The target was the bacterial ribosomal silencing factor RsfS: MLKPVGIAKLVAKKAEDKKAQEIVILELKNLTFLTDYFVIVSGNSNVQVKAIANAIVEELKEKKVWLKHIEGYQEANWILLDCHEVIIHIFHKERREYYQIEELWGDAKKISY

The starting binder was a nanobody, numbered sequentially along its chain: EVQLLESGGGLVQPGGSLRLSCAASGRTSNLIAMAWFRQAPGKERELVSEITHLGKTYYADSVKGRFTISRDNSKNTLYLQMNSLKPEDTAVYYCNAMVLSLASVEDYWGQGTLVTVSS

The two are predicted to dock like this:
Amino acid sequence: MLKPVGIAKLVAKKAEDKKAQEIVILELKNLTFLTDYFVIVSGNSNVQVKAIANAIVEELKEKKVWLKHIEGYQEANWILLDCHEVIIHIFHKERREYYQIEELWGDAKKISY
Amino acid sequence: EVQLLESGGGLVQPGGSLRLSCAASGRTSNLIAMAWFRQAPGKERELVSEITHLGKTYYADSVKGRFTISRDNSKNTLYLQMNSLKPEDTAVYYCNAMVLSLASVEDYWGQGTLVTVSS
């Protein structure tokens, strides 16, 4: 059974394999009780955003990590994958720069992978 | 939960101005953006303007240069200054708040305020 930090690193590595950019792991467990980690990544196009999401979903399935919920897959401007203790955000690069959701958590520790 | 209350709608002549307000209350700590949408009779609701938690703005092409979105963070109030109003701006205007809650992006809506621009 992978620990939440292990899931976050696995996801970040898989996103990197699919050429995602601006890959960030934020540690939230000391700032909120809602989840332990955000993994935030960017793709250069909606097609790449879907490809990154598909690769991550397949890897989570192989590792038997429960995927509870998916949002935004069809438009692929911002795909959210809910793994309970790890929340994965896959942005089109323009949407990433526009919302800058990581700035809501400016105090969060960034985790190396 | 976020509750949104719009005000400031009314009847105005073409070329006139109105200022819409939207007071937000409840759990507002995870607001990522607030927006104005509008819906004219027989049409789909459309995004008019949006402002993010960092102050970045978006305007639909049809309102650029005429409308200005702004936010007073101390009062949790969203504004839309509408200048040079045209009959095609006639619609019910809705306040929207986009919140990142837990593991979901959620939209909250006000009940709307009517803007009528009559020639």
């Amino acid at each position: 059974m992978l620990k939440p930090v292990g899931i976050a690193k696995l996801v970040a590595k898989k996103a990197e394999d699919k050429k995602a950019q601006e890959i960030v792991i934020l540690e939230l467990k000391n700032l909120t009780f809602l989840t332990d980690y955000f993994v935030i990544v960017s793709g250069n196009s909606n097609v790449q955003v879907k490809a990154i999401a598909n690769a991550i979903v397949e890897e989570l399935k192989e590792k038997k990590v429960w995927l509870k919920h998916i949002e935004g897959y069809q438009e692929a401007n911002w795909i959210l994958l809910d793994c309970h203790e790890v929340i994965i955000h896959i942005f089109h690069k323009e949407r990433r720069e526009y919302y800058q959701i990581e700035e809501l958590w400016g105090d969060a520790k960034k985790i190396s992978y | 939960e976020v509750q949104l209350l719009e005000s400031g709608g009314g009847l105005v002549q073409p070329g006139g101005s109105l200022r819409l307000s939207c007071a937000a209350s409840g759990r507002t700590s995870n607001l990522i953006a607030m927006a104005w949408f509008r819906q004219a009779p027989g049409k789909e609701r459309e995004l008019v303007s949006e402002i993010t938690h960092l102050g970045k703005t978006y305007y639909a092409d049809s309102v650029k240069g005429r409308f200005t979105i702004s936010r007073d963070n101390s009062k949790n109030t969203l504004y839309l200054q509408m200048n040079s109003l045209k009959p095609e701006d006639t619609a019910v205007y809705y306040c929207n708040a986009m919140v990142l809650s837990l593991a979901s992006v959620e939209d909250y809506w006000g009940q709307g305020t009517l803007v009528t621009v009559s020639s």

All structures and outcomes here were predicted by computer, and none was tested in the laboratory.

The first trial made the edits M98H and L100F in the binder's CDR3, and predicted affinity fell. The phenylalanine kept leucine's contacts with target F38 and H89 and added W78, I101, L104 and W105, but the histidine lost methionine's packing against target Y99. Neither edit could be blamed alone, and both were dropped.

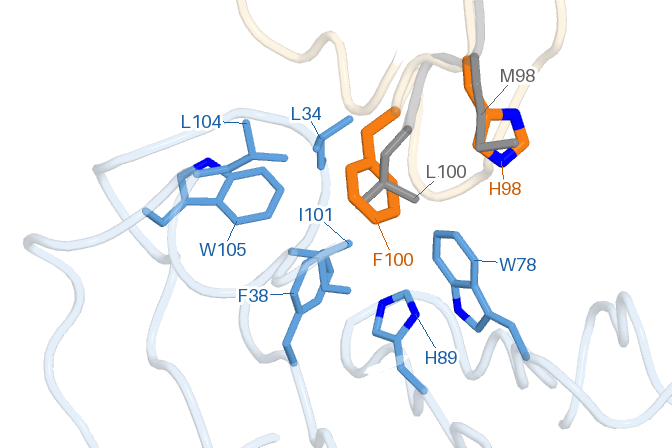
L100F and M98H near target F38, W78 and W105, with old side chains gray, new ones orange and target residues blue. In every panel, a dashed line is a polar contact in that particular model; the text counts only contacts that most of the models share.

Next came L100I, which left computed binding about level. The side chain traded target F38 and H89 for W78, I101 and W105, apparently an even exchange. The starting sequence remained the best design so far.

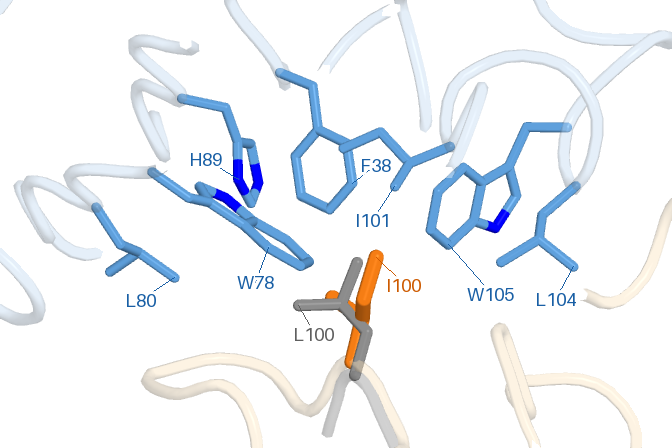
L100I among target F38, W78, H89, I101 and W105.

With E50R and L54K in CDR2, the modelled interface deteriorated sharply. Binder E50 had hydrogen-bonded to and packed against target Y98 and Y99, while L54 had rested on target Q100 and E103. The variant could not be placed reliably, perhaps because a long, positive arginine could not replace glutamate as a hydrogen-bond acceptor.

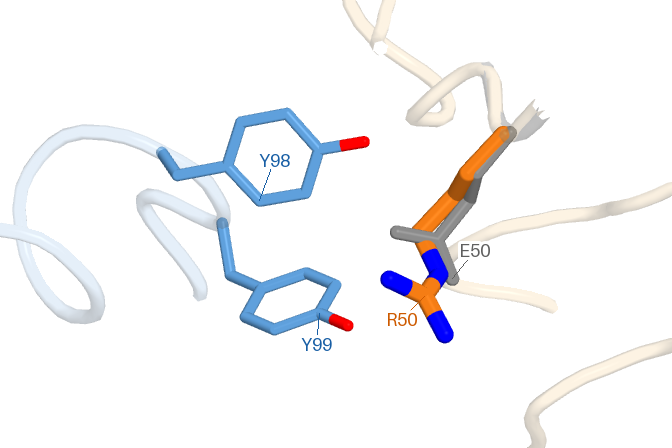
E50R beside target Y98 and Y99, with the variant laid onto the earlier design's pose.

The fourth trial tried E50Y alone, and predicted affinity fell steeply. Again no dependable binding arrangement emerged. The target's tyrosines seemed to need the compact carboxylate, for which another aromatic ring was no substitute, and E50 stayed.

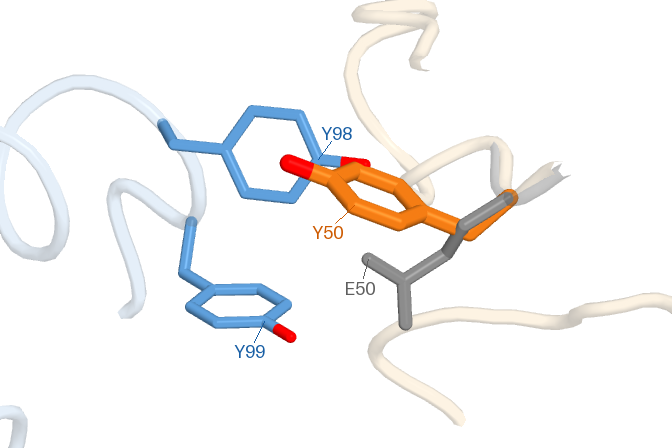
E50Y beside target Y98 and Y99, superimposed on the earlier design's pose.

T28M and N30G in CDR1 came together with A103S in CDR3, and computed binding went up. Binder position 28 had no stable target contact, position 30 only grazed the surface, and serine packed against target D82 as alanine had. Binder I32 shifted from target L104 to Y99. These small changes did not clearly explain the gain, but all three edits were carried forward.

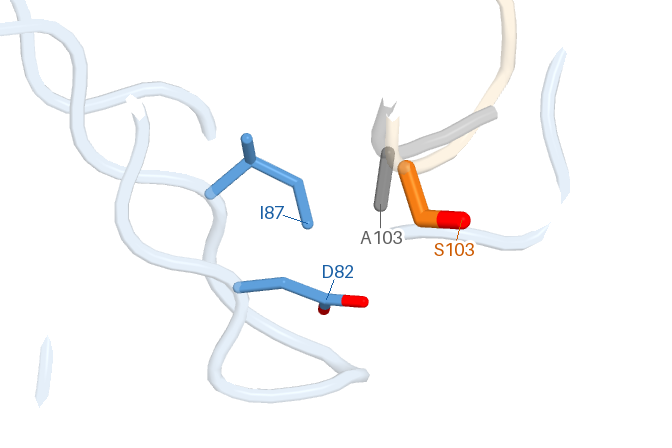
A103S next to target D82 and I87.

On that background, V105Y lowered predicted affinity. Tyrosine kept the backbone hydrogen bond to target E71 and the packing against W78, and added packing with E71 and L80 and a hydrogen bond to the W78 backbone. The extra contacts did not account for the decline; the larger ring may have been awkward to accommodate.

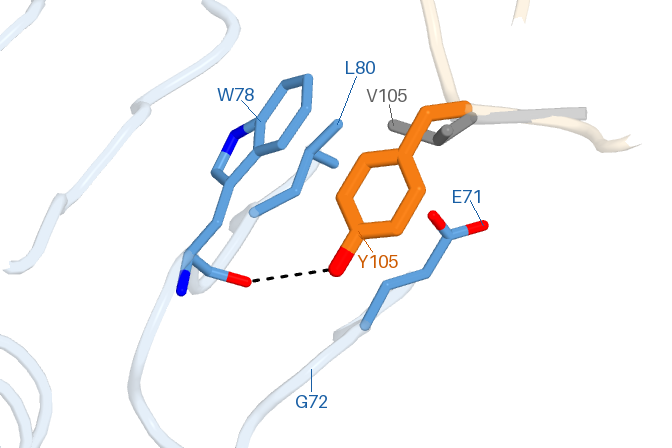
V105Y near target E71, W78 and L80.

The seventh trial, L102I, improved the modelled interface and was kept. Leucine had packed against target L34, whereas isoleucine also reached T35, and binder S103 gained a backbone hydrogen bond to target H69. Branching closer to the backbone may have seated this part of CDR3 more snugly.

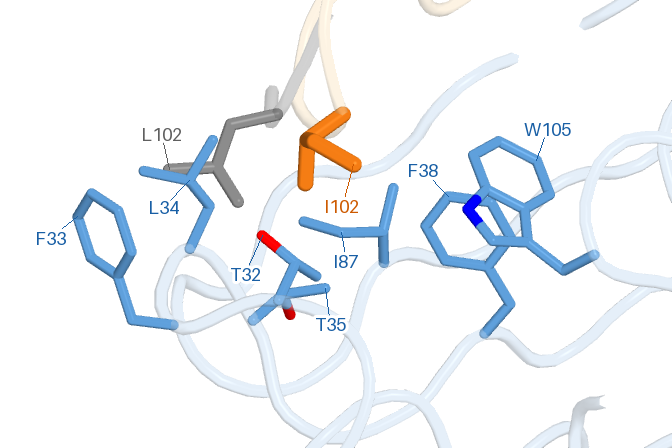
L102I near target L34, T35, F38 and W105.

L100D and S101R followed, and predicted affinity rose. Leucine's packing against target F38, H89 and W105 gave way to a hydrogen bond from aspartate to W105, whose ring NH can donate to a carboxylate. The arginine only brushed target L34. Elsewhere, binder I32, A33 and M98 gained contacts with target I101, Y99 and W78, respectively. The new bond may have helped, though neither edit was tested alone. This became the best design so far.

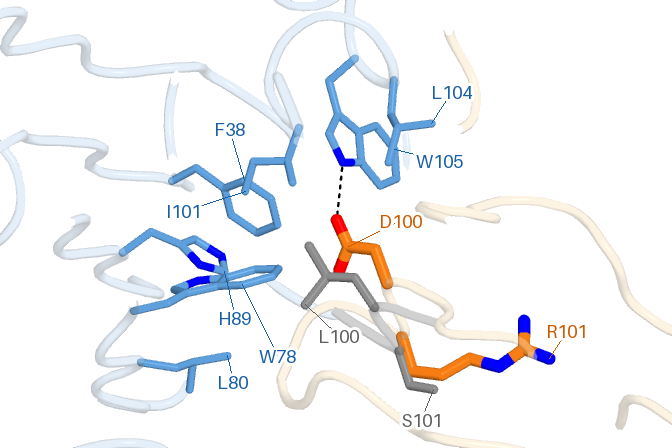
L100D and S101R with target F38, H89 and W105.

After K56I in CDR2, computed binding hardly moved, and lysine was retained. Isoleucine still packed against target Y98 but gave up the salt bridge with E97 and the hydrogen bonds to Q100 and the E97 backbone. Those polar links perhaps brought little net benefit, since water competes for such groups.

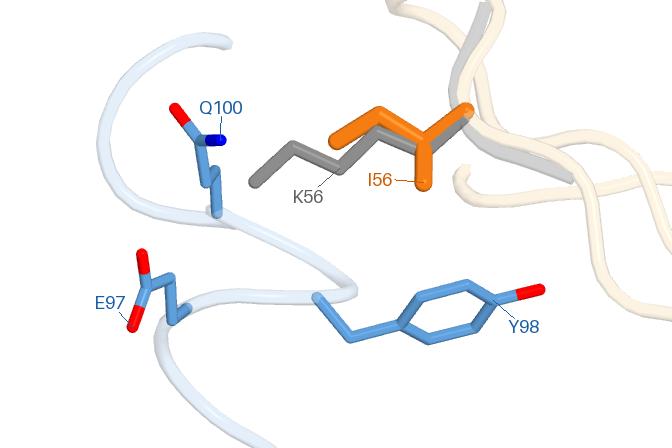
K56I beside target E97, Y98 and Q100.

The tenth trial combined I32M, T52F and S103Y, and computed binding went down heavily. Binder positions 32 and 52 kept their partners, and the tyrosine made new contacts around target L34, D82, H84 and I87. However, binder E50 lost its hold on target Y98, and binder A33 left target Y99. A bulky ring at position 52 might have disturbed those tyrosines.

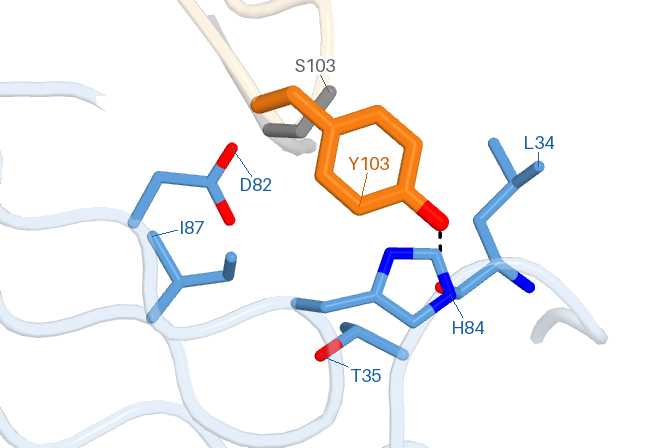
S103Y among target L34, D82, H84 and I87.

I102M left the modelled interface much as it was and was not adopted. Methionine preserved isoleucine's packing against target L34, T35, F38 and W105 and extended to T32. This largely hydrophobic patch seemed to accept either side chain.

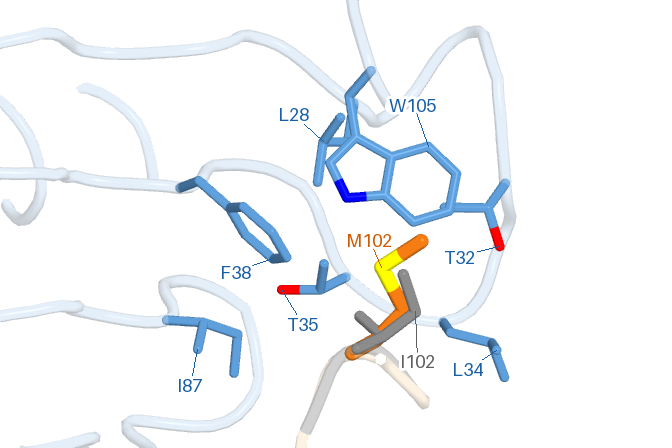
I102M among target T32, L34, T35, F38 and W105.

When L31Q, I51F and T52F were made together, predicted affinity fell a long way. Binder positions 31 and 51 had scarcely met the target. F52 packed against target Y98 and Y99, as threonine had, but again binder E50 lost its hydrogen bond to Y98 and binder A33 its contact with Y99. The repeat strengthened the suspicion of crowding by T52F without isolating it.

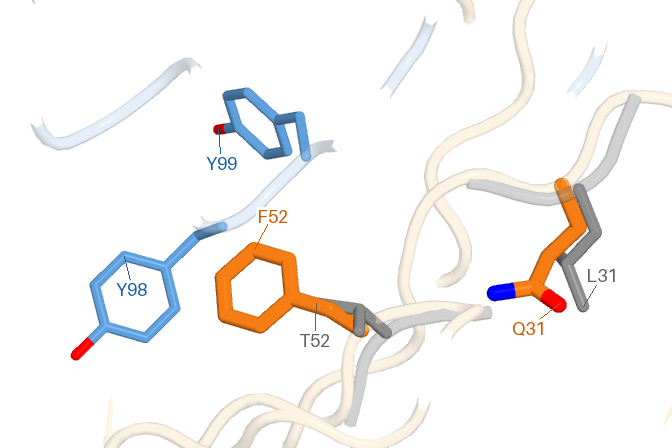
T52F and L31Q with target Y98 and Y99.

The thirteenth trial introduced H53P and T57G in CDR2, and the modelled interface deteriorated badly. Histidine had hydrogen-bonded to the backbone of target Y99 and Q100 and packed against E103 and L104. Proline kept none of this, and binder K56 lost its hydrogen bonds too. Position 57 only skimmed target Y98 either way, although both proline and glycine could have altered the loop's shape.

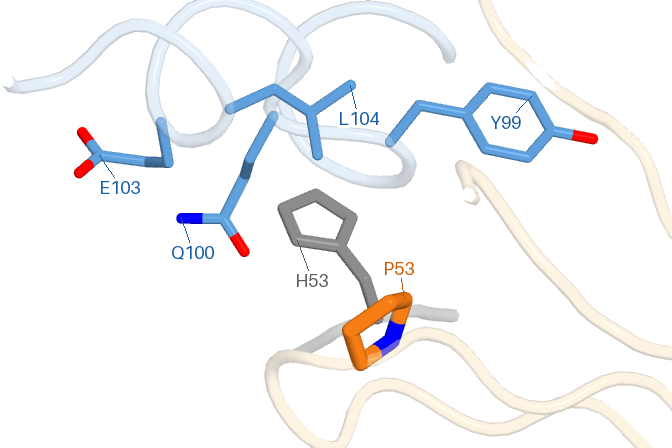
H53P near target Y99, Q100, E103 and L104.

K56W, I102V and S104Y together sent computed binding down. Tryptophan kept only lysine's packing against target Y98, valine held isoleucine's partners, and position 104 stayed at the fringe. Because K56I had shed the same polar links without evident cost, their loss alone was an unlikely explanation.

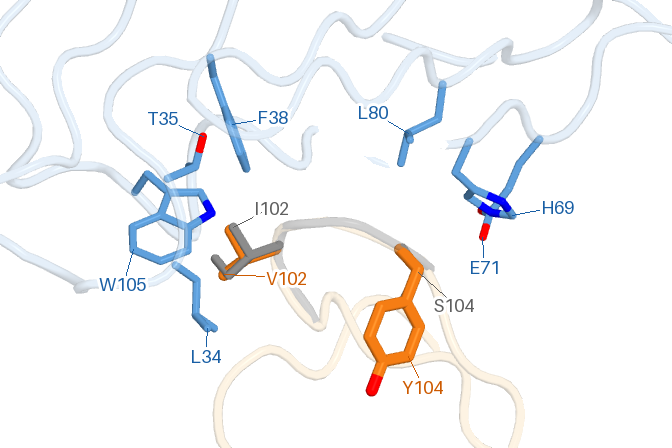
I102V and S104Y with target L34, F38, H69, E71 and W105.

Then came E50Q with S103E, and predicted affinity plunged. The binder no longer had a trustworthy placement. Glutamine removed the charge facing target Y98 and Y99, while glutamate put a negative charge where serine had lightly touched the acidic target residues E71 and D82. Either could have been responsible.

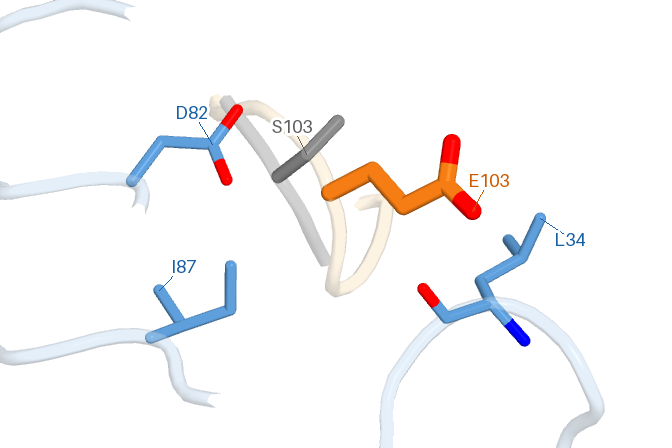
S103E near target L34, D82 and I87, overlaid on the earlier design's pose.

Under H53V, K56N and Y58V, all in CDR2, the modelled interface deteriorated. Binder V53 lost histidine's hydrogen bonds to the target backbone and merely grazed target L104. Binder N56 still hydrogen-bonded to target Q100, and V58 still packed against target Y98, making position 53 the likeliest source of the decline.

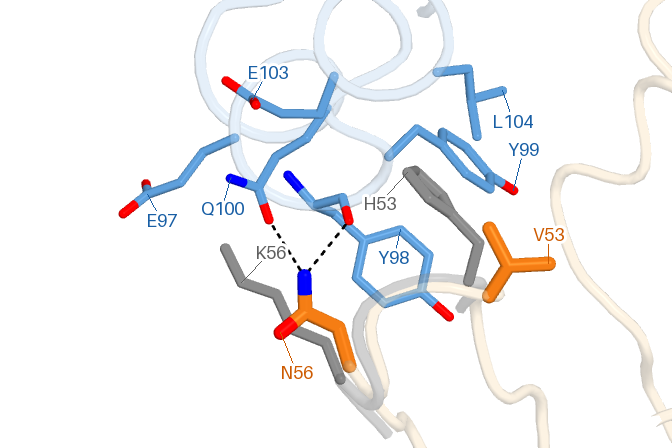
K56N and H53V along target Y98, Y99, Q100 and L104.

Y58F made no appreciable difference to predicted affinity, and tyrosine stayed. Without its hydroxyl, the ring touched target Y98 only lightly, and binder I32 lost its packing against target W78. Neither contact appeared decisive.

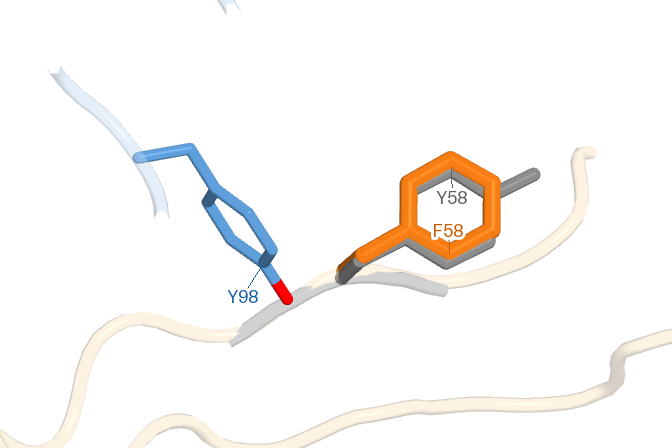
Y58F beside target Y98.

The eighteenth trial paired I102M with V105F, and computed binding went down sharply. Methionine again added target T32. Phenylalanine kept valine's contacts with target E71 and W78 and also reached L80 and H89. Since I102M alone had been neutral, V105F or the combination was the probable cause, consistent with the earlier decline with tyrosine at position 105.

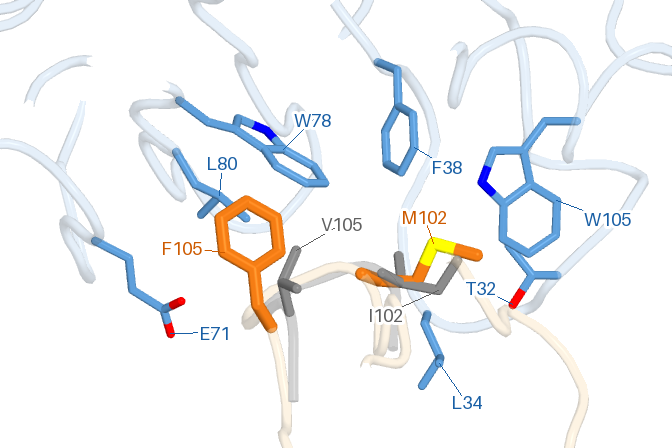
I102M and V105F with target T32, L34, E71, W78 and L80.

The best design overall came from the eighth trial and carried T28M, N30G, L100D, S101R, L102I and A103S. Its interface was modelled with confidence, and its predicted affinity was far above that of the start.

Its sequence was: EVQLLESGGGLVQPGGSLRLSCAASGRMSGLIAMAWFRQAPGKERELVSEITHLGKTYYADSVKGRFTISRDNSKNTLYLQMNSLKPEDTAVYYCNAMVDRISSVEDYWGQGTLVTVSS

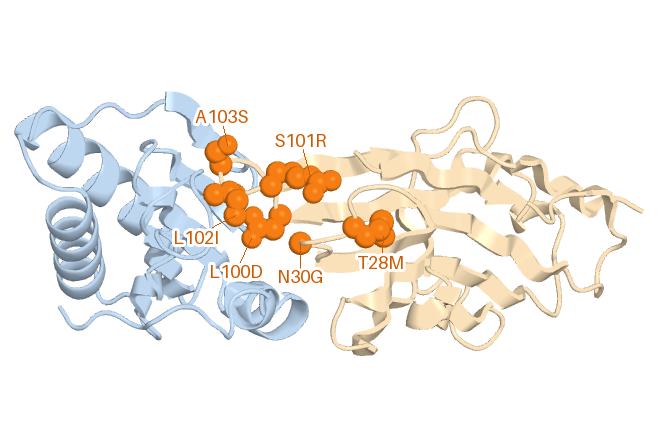
The final complex, with the target pale blue, the binder pale orange and side chains that differ from the start as orange spheres.

Taken together, the predictions favored a binder whose CDR2 gripped the target's helical stretch around Y98 and Y99. That meant glutamate at binder position 50 to hydrogen-bond to the tyrosines, probably a small residue such as threonine at 52, and probably histidine at 53 to reach the target backbone. Binder I32, A33, L54 and M98 supplied surrounding packing, while positions 56 and 58 tolerated some change.

In CDR3, the predictions favored aspartate at 100 facing target W105, tested only alongside arginine at 101. They also favored isoleucine or methionine at 102 against target L34, T35 and F38, and a compact valine at 105, resting on target W78 with its backbone bonded to target E71. The things to avoid were replacing binder E50, placing an aromatic ring at 105 and, on evidence from combined edits, enlarging position 52 or removing H53. Larger side chains often touched more of RsfS without raising predicted affinity.